# A helical minibinder against an Erysipelotrichales recombinase

Target, a tyrosine-type recombinase/integrase from Erysipelotrichales: MHLLLKDLKNSKTEFQKKISLRNITLISVMFSTGIRVSELCNIKLKDIDLLEKKLKIFGKGSKERILYLGNSNVVQLCQMYLTYNNTCKKNEYFFLNKFNKKLSEQTVRILLKKIESELELSTHITPHMFRHTFATTLLEKGVDIRYIQNILGHSSISTTQIYTYVTYSKQKEILTNKNPINDYQLNI

Starting binder, 65 residues: MSRSERRELEREIARVPRRLIRELDAAVRARRAASGGRPTTDDRFFEILVRVIVKLEDRFLRLID

Here is the predicted structure of the unmutated complex.
């Protein structure tokens, strides 16, 4: 009787480890790539090349893009998640739910709501915030908006939303240091 | 995979998120230094991300020996 109960506890613990590692991995991928939650859930095993650190993403319509996984810790998490789960060879999808089927977008949203509640955050955390912060951080780092749009897949992030993150201090810096009038000597 | 290999993999899984947490903490500190002390919405989200990853790592650590 005790051995049977111990076996049941061990199975539950192994299941919980797999889910915990999956959750760490998916959060890290979302933060490092800015992909939509739908794109995350649709990643297939054939679309991720961890040796070349490439991720093929299919966006709205038939458009695809290739993203580079530039952070070595994120690549390692992906490798470990595959190794730990060992059943991925028989599945079409990279991220799996507790029934070894495609992870749903709603499950990701529920996970974020649960973490939000457990940390007692005053701010909602949503998949869109990962993508939005990724985009605005690249903009702050001086990445041309056209490259940002390409990385995001010609996004649902509108031009207006991106421009609202051009802070007054950034405008001031541009108009002071990069003003065309700076190229002239005004002889008055 | 052997039991020994599985335990070593689990120890490595425990270490990798810590490295990621340290990278994010460094990014938070750099952002605070650059902003002159006024956090932006993005600065606050980075701080939240650190807490999220720490929470998830702690959950994994409680599940392993």
């Amino acid at each position: 009787m005790h051995l049977l109960l111990k076996d049941l506890k061990n199975s539950k613990t192994e299941f919980q480890k797999k889910i915990s590692l999956r959750n760490i991995t998916l959060i890290s991928v979302m933060f490092s790539t800015g992909i939509r939650v739908s794109e995350l859930c649709n990643i297939k095993l054939k679309d991720i090349d961890l040796l070349e650190k490439k991720l093929k993403i299919f966006g709205k319509g038939s458009k695809e893009r290739i993203l580079y996984l530039g952070n070595s810790n994120v690549v390692q998490l992906c490798q470990m998640y595959l190794t730990y789960n060992n059943t991925c060879k028989k599945n079409e999808y990279f991220f799996l739910n507790k029934f070894n089927k495609k992870l749903s977008e709603q499950t990701v949203r529920i996970l974020l709501k649960k973490i939000e509640s457990e940390l007692e955050l005053s701010t909602h955390i949503t998949p869109h915030m990962f993508r939005h912060t990724f985009a605005t951080t690249l903009l702050e780092k001086g990445v041309d908006i056209r490259y940002i749009q390409n990385i995001l897949g010609h996004s649902s992030i509108s031009t207006t939303q991106i421009y609202t993150y051009v802070t007054y201090s950034k405008q001031k810096e541009i108009l002071t240091n990069k003003n065309p009038i700076n190229d002239y000597q005004l002889n008055i | 995979m052997s039991r020994s290999e599985r335990r070593e993999l689990e120890r490595e899984i425990a270490r990798v998120p810590r490295r990621l947490i340290r990278e994010l903490d460094a990014a938070v500190r750099a952002r605070r230094a650059a902003s002159g002390g006024r956090p932006t919405t993005d600065d606050r989200f980075f701080e939240i991300l650190v807490r999220v990853i720490v929470k998830l790592e702690d959950r994994f650590l409680r599940l392993i020996d």

The site was largely helical. Binder helix 1 lay along the target's Leu77, Met80 and Tyr84, while helix 2 covered its Ile24, Phe31, Ile115 and Phe130. All structures and outcomes here were computed, and none was measured. Each mutant was built on and compared with the template, the best design up to that point.

## The polar rim and helix 2

Arg19→Thr + Arg51→Phe + Ile64→Arg was predicted to be strongly destabilizing for binding. In the template, Arg19 hydrogen-bonded to the target's Asn73 and Gln76, Arg51 to its Leu119 backbone, and Ile64 rested against its Lys17. The mutant could not be placed reliably, leaving lost hydrogen bonds and charge repulsion as possible causes.

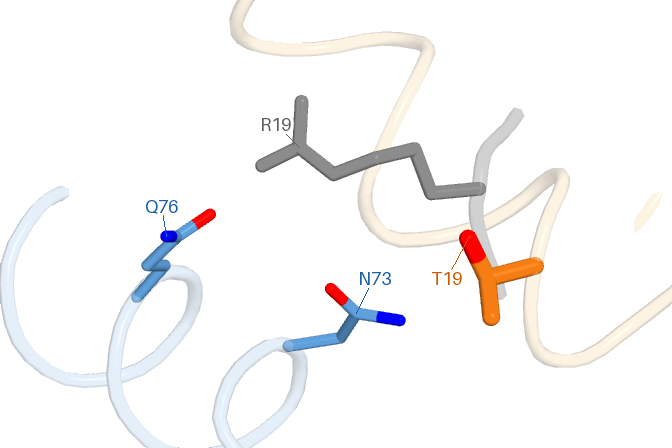
Arg19→Thr near the target's Asn73 and Gln76, with the old side chain gray, the new one orange and target residues blue. The close-ups each come from a single predicted structure, whose polar contacts are dashed; a bond that most other predictions lack is treated as absent in the text.

Arg6→Glu + Arg44→Asn + Leu49→Lys likely made a far looser binder. Position 6 lost its salt bridge to the target's Glu14, and position 44 had no lasting contact either way. Lys49 gained a hydrogen bond to the target's Thr133, but placed a charge against its Phe31 and Phe130, probably a costly substitute for leucine.

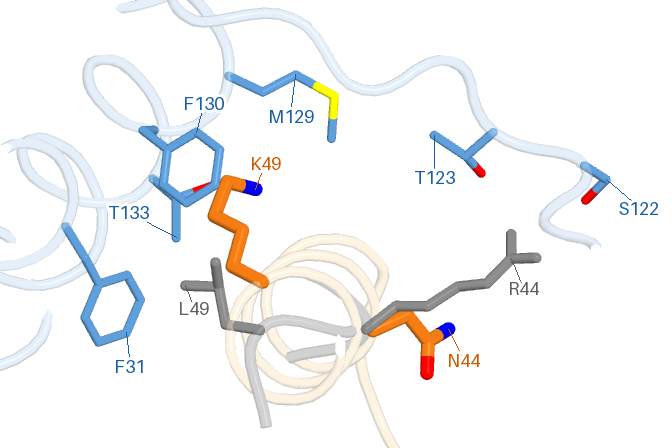
Leu49→Lys and Arg44→Asn, with the target's Phe31, Met129, Phe130 and Thr133.

Grafting Phe60→Glu onto the template greatly loosened its predicted grip. The ring had lain against the target's Lys17 and Ser20, and no dependable pose emerged without it. Nonpolar packing apparently mattered more here than a possible charge pair with that lysine.

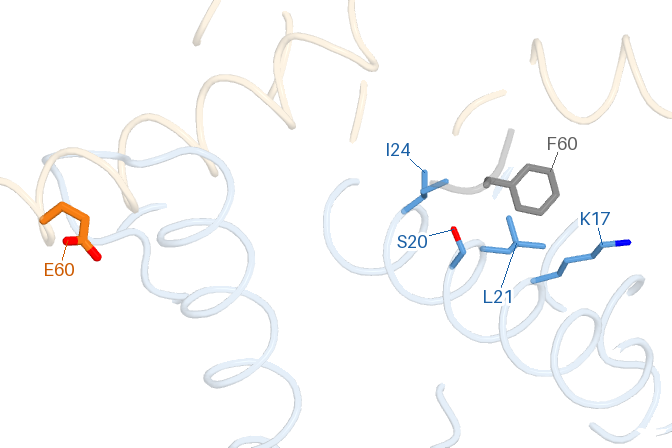
Phe60→Glu laid onto the template's pose, near the target's Lys17, Ser20, Leu21 and Ile24.

## Along both helices

The Leu9→Tyr + Leu20→Lys + Arg59→Lys mutant performed worse than the template in the prediction. The pose shifted, and Tyr9 kept none of leucine's packing on the target's Met80, Thr83 and Tyr84. Lys20 found no stable partner, while Lys59 retained the salt bridge to the target's Glu118 but approached its like-charged Lys114.

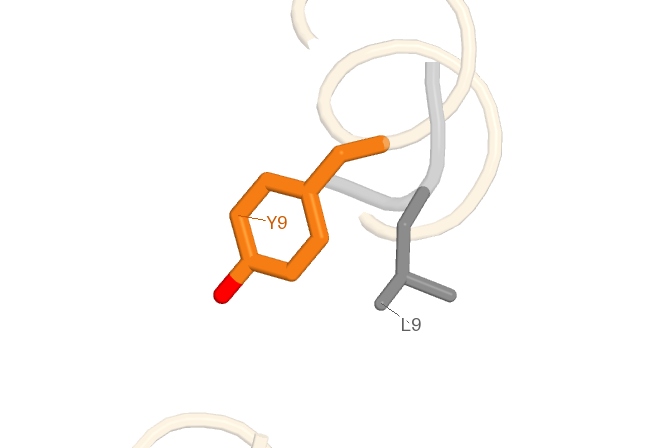
Leu9→Tyr with the old binder laid onto the new pose, and no target residue close enough to draw.

Adding Arg6→Ile + Leu56→Phe + Phe60→Ser was expected to make binding much weaker, and the modelled pose was uncertain. Leu56 had fitted against the target's Asn23, Ile24 and Ile115, where a ring may have been too bulky. Losing Phe60 or the Arg6 salt bridge could equally have been responsible.

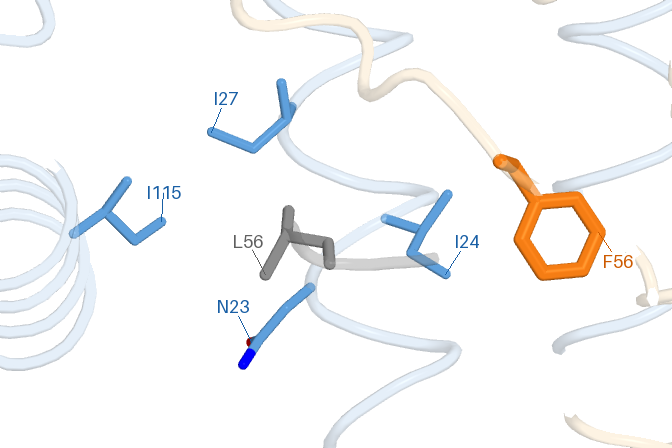
Leu56→Phe laid onto the template's pose, among the target's Asn23, Ile24, Ile27 and Ile115.

With Leu24→Tyr + Asp42→Glu + Lys55→Glu, predicted binding weakened sharply. Tyr24 still met the target's Phe31. Glu42 kept a hydrogen bond to the target's Thr136 but lost the one to Thr133. Glu55 no longer touched the target's Glu118, plausibly because the two acids repelled each other.

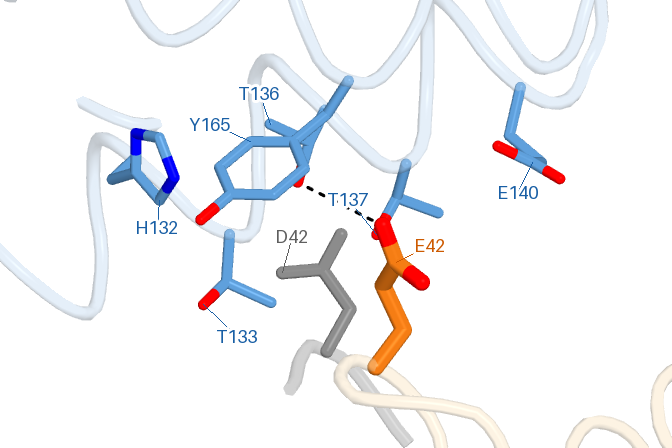
Asp42→Glu beside the target's His132, Thr133, Thr136 and Glu140.

## Helix 1 and its neighbours

The swap Val16→Leu was computed to destabilize binding. Valine had touched the target's Asn73, Gln76, Leu77 and Met80, whereas leucine reached only Gln76 and Leu77. The binder's Pro17 also lost contact with that Leu77, suggesting that a compact side chain seated the helix better.

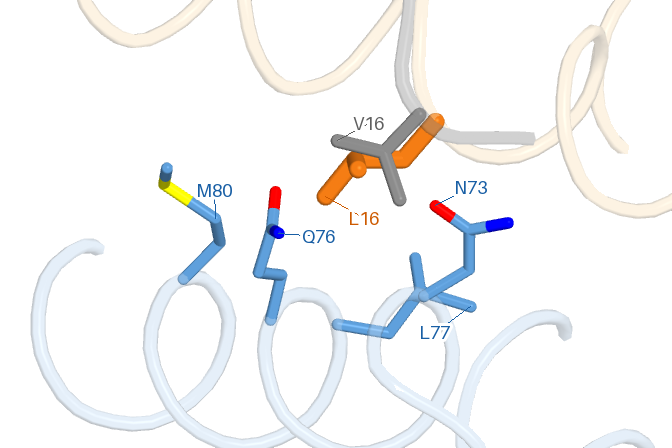
Val16→Leu with the target's Asn73, Gln76, Leu77 and Met80.

Arg31→Tyr likely made the binder looser than the template. Tyrosine lay against the target's Glu140 but could not replace arginine's salt bridge to it, so the positive charge probably mattered.

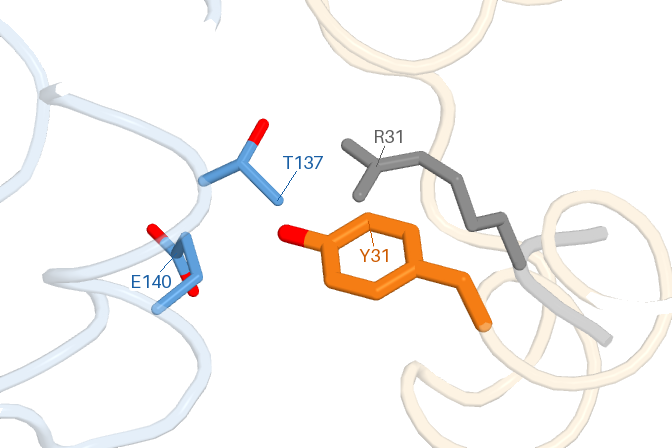
Arg31→Tyr near the target's Thr137 and Glu140.

Grafting on Leu9→Ile + Phe46→Ser + Arg59→Leu markedly loosened the modelled grip. Ile9 lost the target's Met80, Ser46 only grazed the target's Phe31 where the ring had packed, and Leu59 gave up the salt bridge to the target's Glu118. Any of these losses could have contributed.

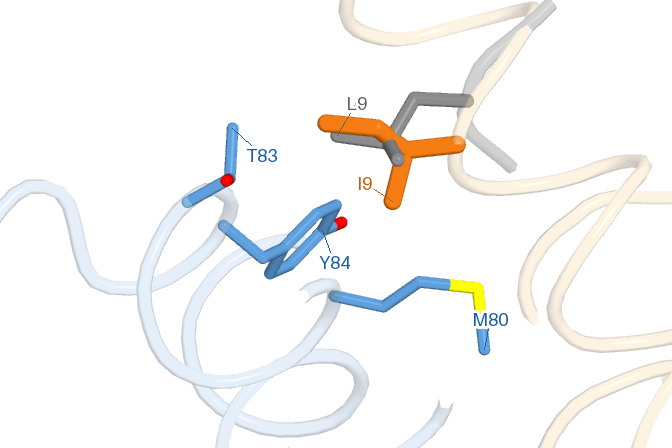
Leu9→Ile with the target's Met80, Thr83 and Tyr84.

The Glu23→Gln mutant was predicted to outperform the template, and replaced it. Both side chains hydrogen-bonded to the target's Asn71 and Asn73, so the contacts did not explain the gain. A neutral amide may simply have cost less to shield from water.

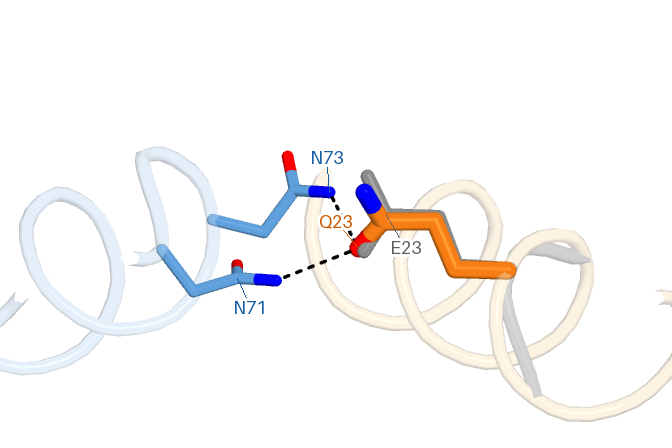
Glu23→Gln beside the target's Asn71 and Asn73.

## The nonpolar faces of the helices

Adding Thr41→Arg + Lys55→Tyr + Leu56→Thr was expected to tighten binding, and all three swaps were carried forward. Tyr55 kept lysine's contacts with the target's Glu118 and Leu119, adding packing on Ile115 and a hydrogen bond to Glu118. Thr56 traded the target's Asn23 and Ile24 for Ile27, and position 41 remained without a regular partner. Tyrosine's broader surface offered a plausible explanation, but it was not tested alone.

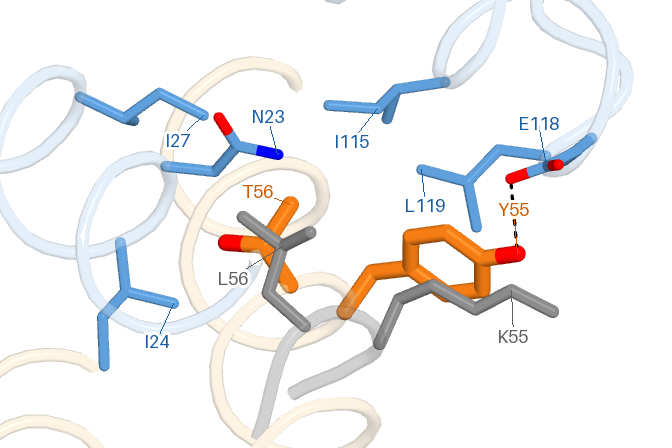
Leu56→Thr and Lys55→Tyr, with the target's Ile24, Ile27, Ile115, Glu118 and Leu119.

With Ile13→Met + Leu24→Val + Phe45→Leu, predicted binding fell steeply. The pose moved, Met13 lost isoleucine's hold on the target's Met80 and Tyr84, and the shorter Val24 no longer reached its Phe31. Leu45 still touched the target's Met129, which pointed tentatively to the helix 1 swaps.

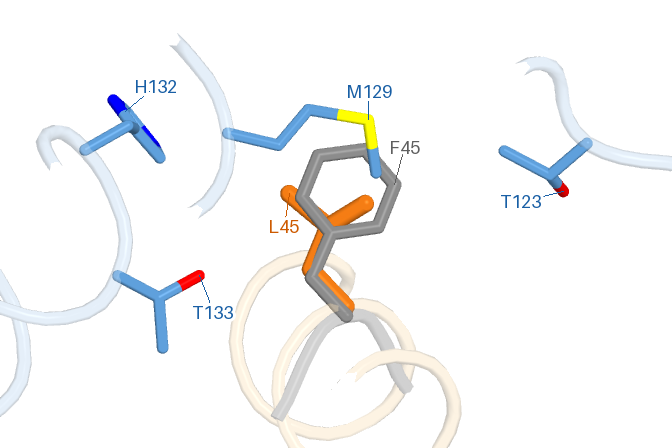
Phe45→Leu near the target's Thr123, Met129, His132 and Thr133.

Pro17→Met + Phe45→Asn + Thr56→Leu was predicted to stabilize binding, and this mutant became the template. Proline had by then only brushed the target's Leu77, whereas methionine packed against both Leu77 and Ile24. The restored Leu56 regained the target's Asn23 and Ile24, and Asn45 kept contact with its Met129. Fuller nonpolar packing may have outweighed the loss of the Tyr55 hydrogen bond and Arg59 salt bridge to the target's Glu118.

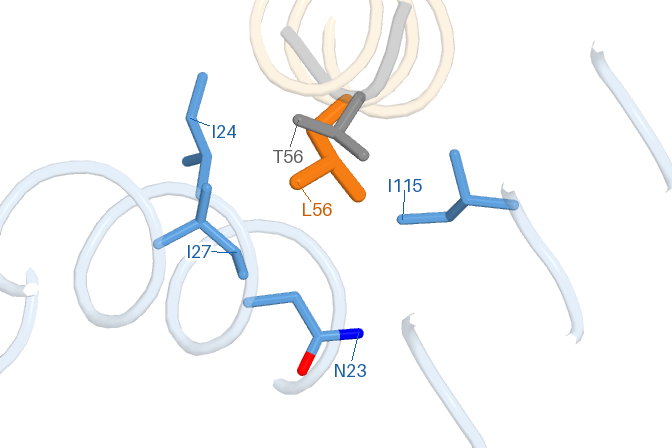
Thr56→Leu among the target's Asn23, Ile24, Ile27 and Ile115.

Phe46→Ser + Phe60→Tyr + Leu63→Asp likely gave a looser binder. Ser46 again made only glancing contact with the target's Phe31. Tyr60 moved from the target's Ser20 and Leu21 to its Lys17 and Ile24, and Asp63 lost leucine's packing on its Gln16 and Lys17. All three swaps added polarity, which probably suited these positions poorly.

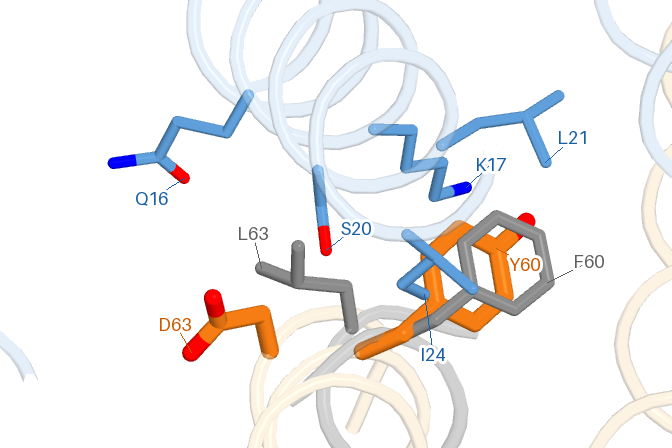
Phe60→Tyr and Leu63→Asp, with the target's Gln16, Lys17, Ser20, Leu21 and Ile24.

Grafting on Val16→Trp + Leu49→Phe + Arg59→Phe loosened the predicted grip. Trp16 kept valine's partners, but the binder's Met17 lost the target's Leu77. Phe49 stayed on the target's Phe31 while leaving Met129, Phe130 and Thr133 for Ile27 and Ser28, and Phe59 settled against the target's Ser20. The larger rings may have disturbed an already close fit.

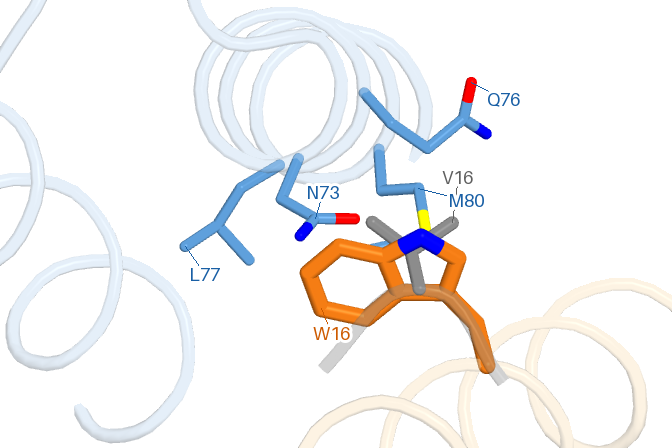
Val16→Trp with the target's Asn73, Gln76, Leu77 and Met80.

## What the target wants

The best design carried Pro17→Met + Glu23→Gln + Thr41→Arg + Phe45→Asn + Lys55→Tyr. It had a confidently modelled interface and was predicted to bind far better than the start.

Final binder: MSRSERRELEREIARVMRRLIRQLDAAVRARRAASGGRPTRDDRNFEILVRVIVYLEDRFLRLID

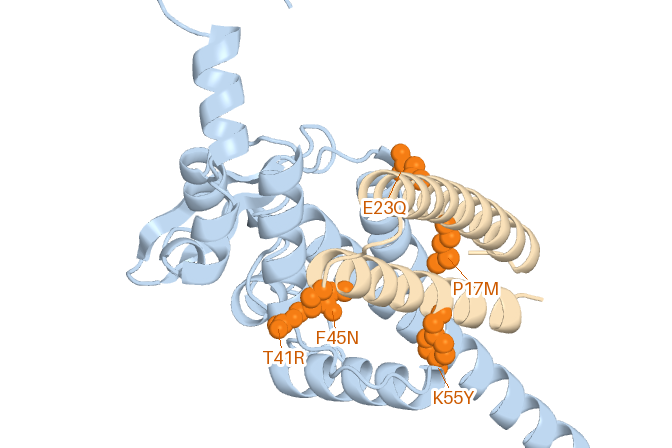
The final complex, with the target pale blue, the binder pale orange and side chains that differ from the start as orange spheres.

The predictions favored a closely fitted nonpolar face. On binder helix 1, Leu9, Ile13, a compact Val16 and Met17 covered the target's Leu77, Met80 and Tyr84. The binder's Leu24, Phe46 and Leu49 gathered around the target's Phe31. Farther along helix 2, Tyr55 and Leu56 met the target's Ile115, and Phe60 and Leu63 covered its Gln16 to Leu21 stretch. Winning mutants accommodated a polar residue at binder position 45 and, for a time, threonine at 56.

At the rim, the models favored neutral Gln23 beside the target's Asn71 and Asn73, and positive Arg31 opposite its Glu140. Single swaps argued against an acid at binder position 60, leucine at 16 and tyrosine at 31. Combined swaps warned, less certainly, against charge or extra bulk at 49, serine at 46 and an acid at 55.